Side-chain changes in a nanobody against a Bacteroidales XRE family regulator

The starting design is a nanobody that sets all three CDR loops against a mostly helical surface of its target, an XRE family transcriptional regulator from Bacteroidales. All structures and binding outcomes described here are computational predictions, and none has been measured.

The target sequence, which may be one domain of the protein, is: MNSEKDYPADTKKLRDYMFNLRYCEYNTTRKLLVEACMVPGYTFNNWLSGTARIPELAKQKINEVTGKQIF

The starting nanobody sequence is: QVQLVESGGGPVEAGGSLRLSCAASGRTDNILFMAWFRQAPGKEREFLSVLNLYHGGTSIADSVKGRFTMSRDPAKITVYLQMNGLKPEDTAVYYCAAKDIFGDFDPDDLSSYGDWGQGTQVTVSS

Numbering is sequential along each chain and follows no antibody scheme. The binder's Phe33, Val50, Ser59, Phe105 and Pro107 gather around target Tyr23, while its Leu32, Tyr54 and Ile101 lie against target Phe19. Each candidate is made from the best design so far, called the parent, and compared with it.

Tyr54Leu/Ile101Leu is predicted to diminish binding greatly. In the parent, Tyr54 of CDR2 hydrogen bonds to target Asp16, and Ile101 of CDR3 fits against target Phe19, Leu48 and Ser49. Leucine cannot make that bond and branches differently from isoleucine, but the candidate has no reliable pose to show which difference matters.

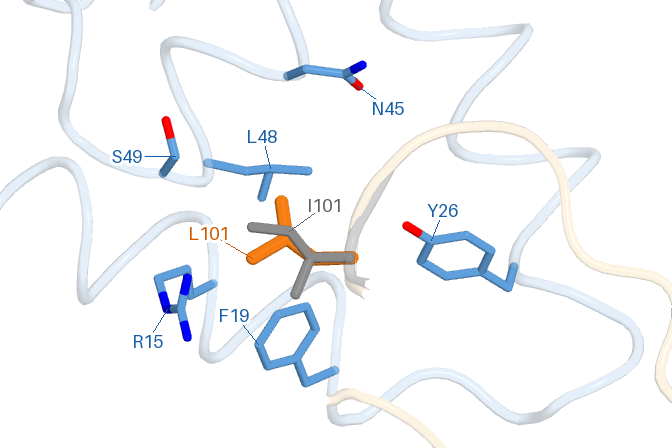
Ile101Leu is shown near target Phe19, Leu48 and Ser49, with the old side chain gray, the new one orange and target residues blue. Dashes in these pictures mark polar contacts in a single prediction; the text counts only contacts that most of the models share.

With Leu32His/Phe105Tyr, the modelled interaction gets much weaker. Leu32 in CDR1 and Phe105 in CDR3 ordinarily cover target Phe19 and Tyr23, respectively. Added polarity may be poorly placed against these rings, although the new complex is too uncertain to confirm this.

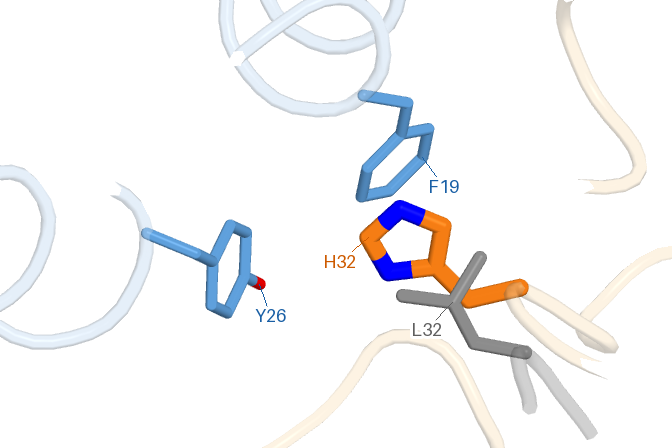
Leu32His is shown beside target Phe19 and Tyr26.

Gly57Asp/Phe105Leu weakens the modelled interaction. Leu105 retains both the contact with target Tyr23 and the backbone hydrogen bond to target Asn27. In CDR2, Gly57 only grazes Tyr23, and the aspartate finds no lasting partner. These small differences leave the decline unexplained.

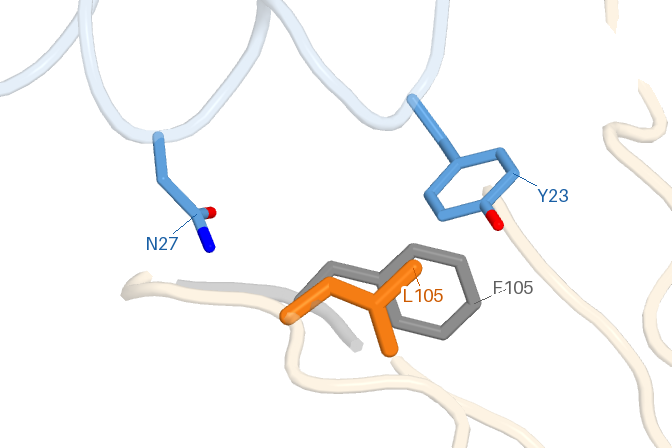
Phe105Leu is shown with target Tyr23 and Asn27.

Predicted binding falls sharply with Ile101Gln/Phe102Gly. The parent's Phe102 rests on target Asn45 and Ser49, next to the hydrophobic patch occupied by Ile101. Removing the ring while making its neighbour polar probably undermines this footing, and no dependable pose emerges.

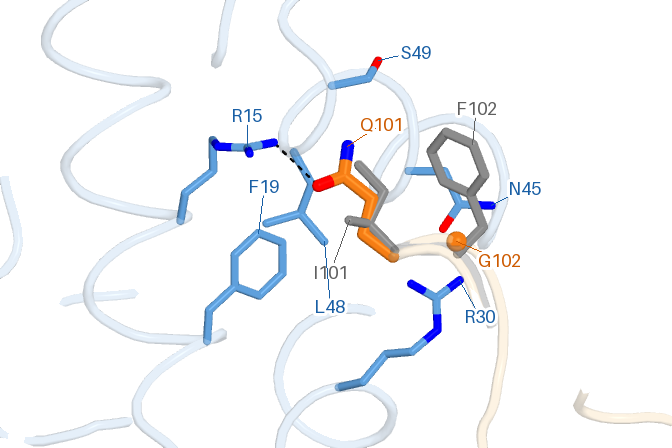
Ile101Gln/Phe102Gly is shown near target Phe19, Asn45, Leu48 and Ser49.

Ile101Val/Phe102Leu also makes the modelled interaction far weaker. Both side chains remain hydrophobic but shrink, and the binder can no longer be placed with confidence. The target surface between Phe19 and Ser49 seems to require a particular size and shape as well as nonpolar character.

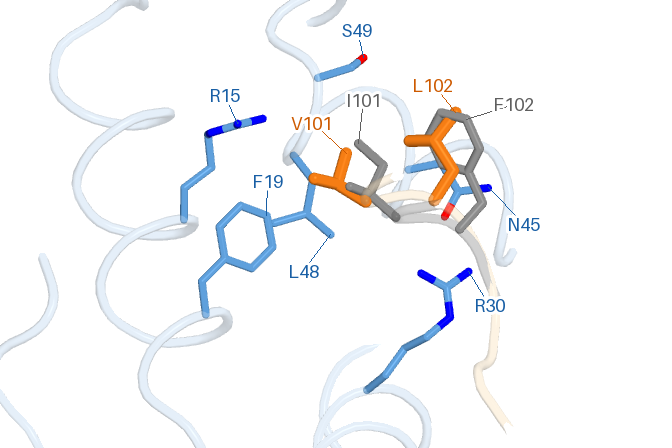
Ile101Val/Phe102Leu appears with target Phe19, Asn45, Leu48 and Ser49.

Ile101Lys/Phe102Ile is expected to diminish binding severely. Lysine would bring a charge to target Phe19 and Leu48, and isoleucine lacks the flat face that Phe102 offers. Either could be costly, though the candidate's geometry is unresolved.

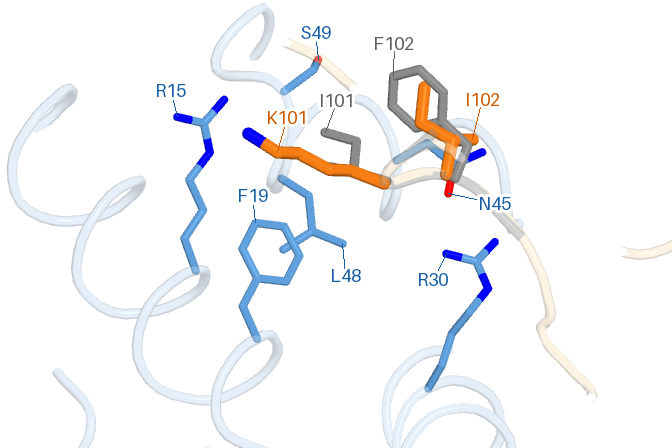
Target Phe19, Asn45, Leu48 and Ser49 are drawn around Ile101Lys/Phe102Ile.

For Leu32Thr/Asp104Tyr, the modelled interaction gets weaker. Thr32 still meets target Phe19, and Tyr104 in CDR3 extends the aspartate's contact with target Asn27 to Arg30 and Lys31. The binder's Gly103 backbone gains a hydrogen bond to target Asn45, while Ile101 reaches target Arg15 but loses its backbone bond to Tyr26. The contacts give no clear cause, and wider contact alone evidently does not ensure a better prediction.

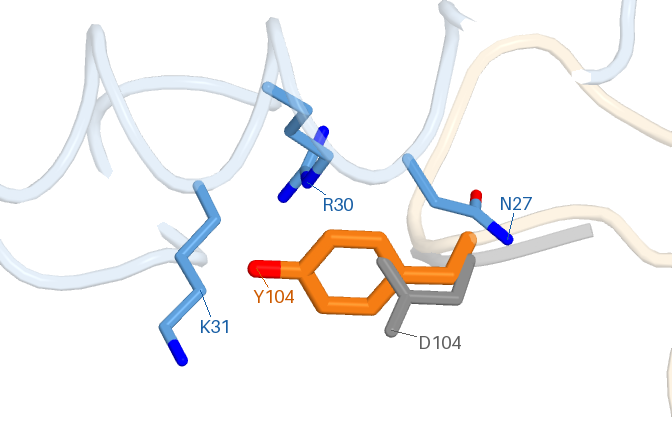
Asp104Tyr is shown with target Asn27, Arg30 and Lys31.

Leu51Val/Tyr54Leu brings a large drop in predicted binding. No trustworthy pose results, but the parent's Leu51 in CDR2 hardly reaches target Tyr23, whereas Tyr54 engages target Arg15, Asp16 and Phe19. Tyr54Leu, now seen with different companions, is the likelier cause, though it is not isolated.

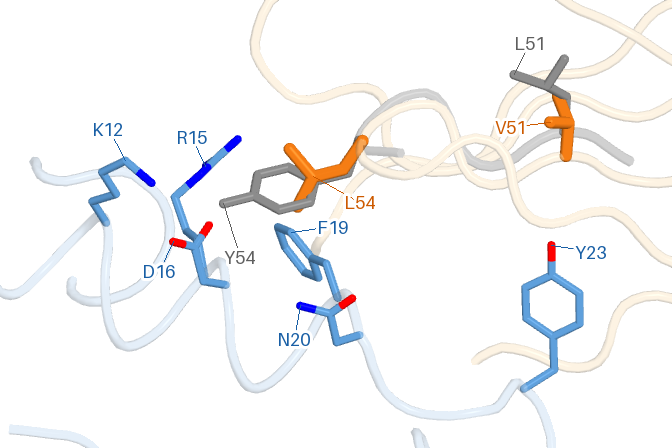
Leu51Val/Tyr54Leu is shown near target Arg15, Asp16, Phe19 and Tyr23.

Leu32Tyr/Phe105Val is predicted to boost binding greatly, and this candidate becomes the parent. Where Leu32 meets only target Phe19, Tyr32 spans Phe19, Tyr23 and Tyr26. Val105 keeps the contact with Tyr23 and the backbone bond to target Asn27, and also touches Tyr26. A large ring may fill this aromatic cluster better than histidine or threonine, perhaps with valine making room, but the two changes cannot be separated. The binder's Asn30 gains a hydrogen bond to target Arg15. The Ile101 backbone bond to Tyr26 is lost here too, so that loss seems tolerable.

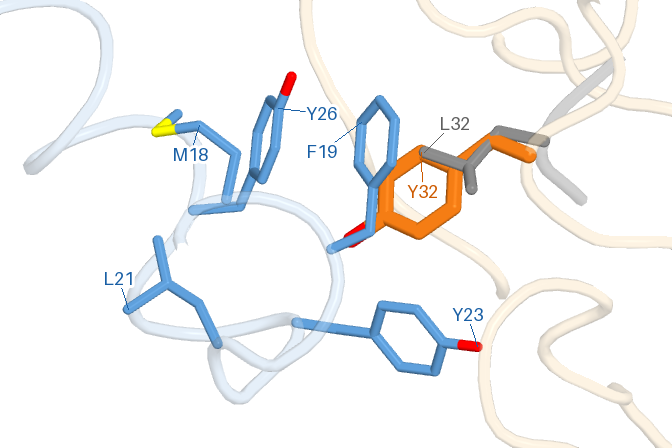
Leu32Tyr is shown among target Met18, Phe19, Leu21, Tyr23 and Tyr26.

Val50Leu/Asp104Gln leaves predicted binding essentially unchanged, and the parent stays. Leu50 in CDR2 settles against target Tyr23, which valine now only brushes, and the binder's Asn52 gains a hydrogen bond to the same residue. Gln104 touches target Asn27 as aspartate does. The changes may be individually neutral or may offset each other.

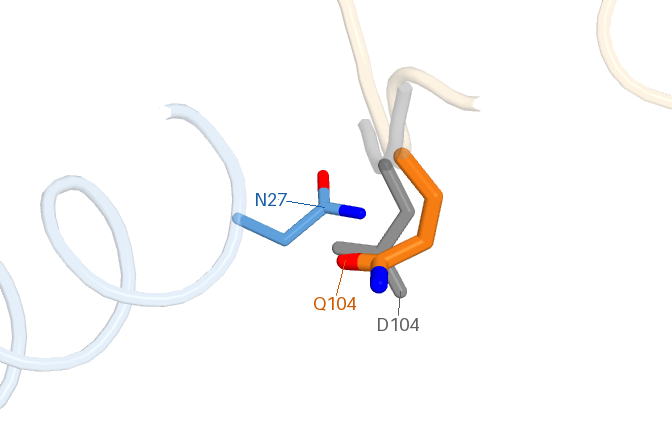
Asp104Gln is shown beside target Asn27.

The modelled interaction gets stronger with Asn52Gln/Leu110Pro, and both changes are carried forward. Asn52 in CDR2 hydrogen bonds to the target backbone at Phe19, whereas the longer glutamine bonds to it at Leu21 and Tyr23 and lies along Arg22 and Tyr23. Position 110 in CDR3 has no persistent target contact before or after, although proline could influence the loop's shape.

The pose also shifts. The binder's Asp29 now hydrogen bonds to target Tyr7, and its Tyr32 to the backbone of target Leu21, while its Arg27 approaches the like charge of target Lys5. Binder Tyr54, His55 and Ile101 leave target Arg15, Asn20 and Ser49, respectively. The gain may belong to this whole rearrangement.

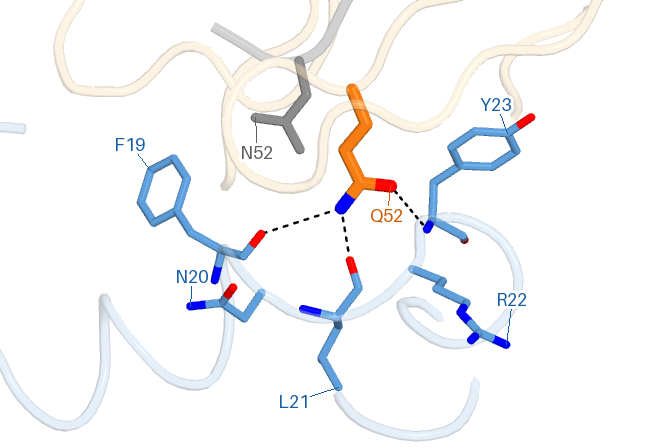
Asn52Gln is shown along target Phe19, Asn20, Leu21, Arg22 and Tyr23.

Ile101Phe/Phe102Gly greatly diminishes predicted binding. In the new parent, Ile101 sits among target Met18, Phe19, Tyr26 and Leu48, its backbone bond to Tyr26 restored, and Phe102 covers target Asn45, Leu48 and Ser49. Moving the ring one position earlier yields no credible pose, perhaps because it crowds one site and vacates the other.

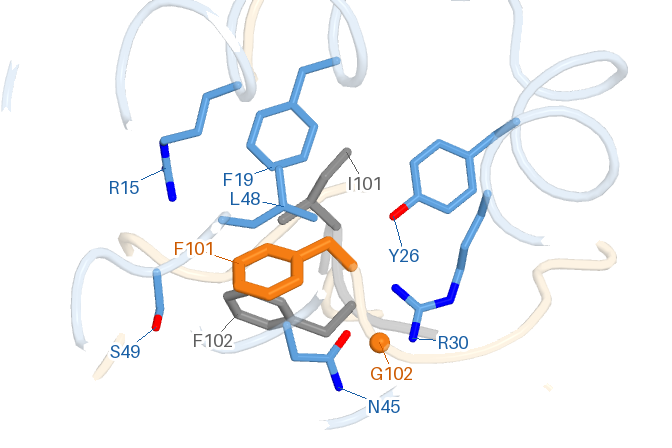
Ile101Phe/Phe102Gly is shown near target Phe19, Tyr26, Asn45 and Leu48.

With Ile101Tyr/Phe102Gly, the modelled interaction is again much weaker. The binder's placement remains uncertain, and a hydroxyl on the ring apparently cannot make up for the parent's packing around target Leu48. The shared glycine prevents judging either aromatic replacement alone.

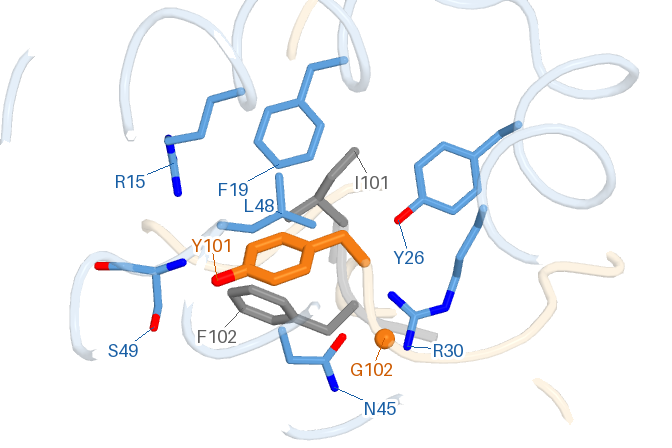
Ile101Tyr/Phe102Gly appears with target Phe19, Tyr26, Asn45 and Leu48.

Phe33Arg/Tyr54Gly is predicted to diminish binding steeply. Arg33 in CDR1 still lies against target Tyr23, as phenylalanine does, but the binder's Tyr32 and Val50 lose contact with that ring. Gly54 merely skims target Met1, Phe19 and Asn20, where tyrosine rests on Phe19. Poorer coverage of both target rings is a plausible cause.

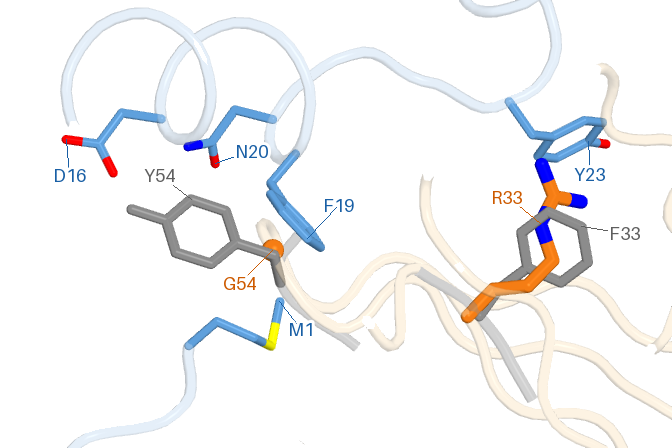
Phe33Arg/Tyr54Gly is shown with target Met1, Asp16, Phe19, Asn20 and Tyr23.

Phe102Trp/Pro107Ala leaves the modelled interaction far weaker. Tryptophan may be too bulky for the site at target Asn45, Leu48 and Ser49, while alanine removes a proline that touches target Tyr23 and probably stiffens CDR3. Without a settled pose, both explanations stay open.

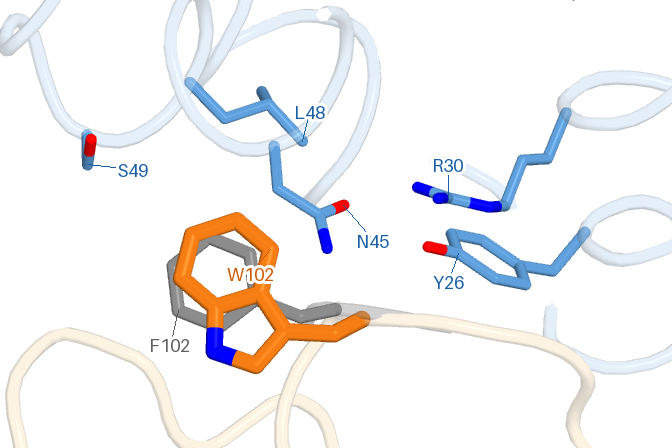
Phe102Trp is shown near target Asn45, Leu48 and Ser49.

Val50Leu/Tyr54Arg is predicted to boost binding, and both changes are kept. The parent's Tyr54 contacts only target Phe19, whereas Arg54 also reaches Asn20 and forms a salt bridge with Asp16. Leu50 maintains valine's contact with target Tyr23. Binder Tyr32 gains a hydrogen bond to the backbone of target Arg22, binder Ser59 gains one to Tyr23, and binder His55 moves from Arg22 to Asn20. Arginine's long stem and charged tip plausibly supply what leucine and glycine cannot at position 54, although Leu50 may contribute.

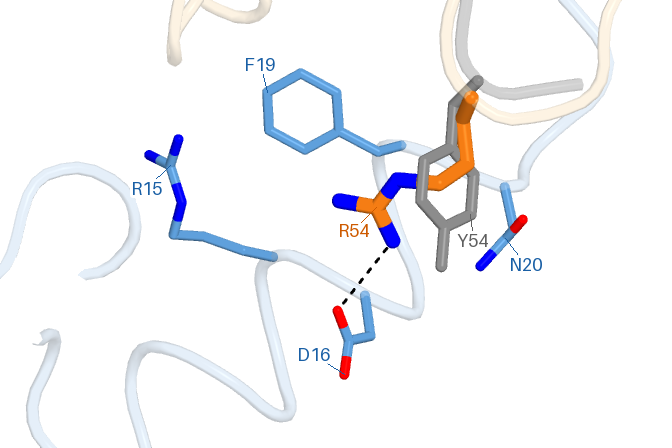
Tyr54Arg is shown with target Arg15, Asp16, Phe19 and Asn20.

The best design overall carries Leu32Tyr/Val50Leu/Asn52Gln/Tyr54Arg/Phe105Val/Leu110Pro. Its interface is modelled with confidence, and its predicted binding is far stronger than that of the starting design.

Its sequence is: QVQLVESGGGPVEAGGSLRLSCAASGRTDNIYFMAWFRQAPGKEREFLSLLQLRHGGTSIADSVKGRFTMSRDPAKITVYLQMNGLKPEDTAVYYCAAKDIFGDVDPDDPSSYGDWGQGTQVTVSS

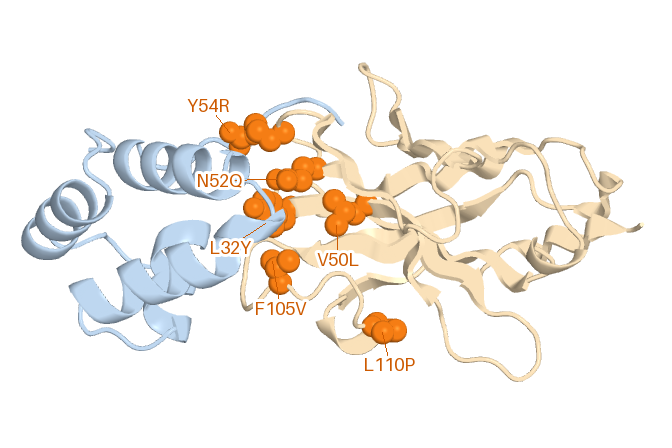
The whole final complex is shown with the target pale blue, the binder pale orange and the side chains that differ from the start as orange spheres.

The predictions favor a binder that covers target Phe19, Tyr23 and Tyr26 and adds polar contacts around them. On the binder, this means tyrosine at 32 together with valine at 105, and nonpolar residues at 33, 50 and 107 against Tyr23. It also means glutamine at 52 to reach the target backbone, introduced alongside Pro110, and a long side chain at 54 that can both lie on Phe19 and pair with target Asp16. Ile101 and Phe102 are best retained, since every candidate altering either has much weaker predicted binding. Leucine or glycine at 54 is likewise best avoided. Because all changes come in pairs, these preferences are firmest for the combinations actually modelled.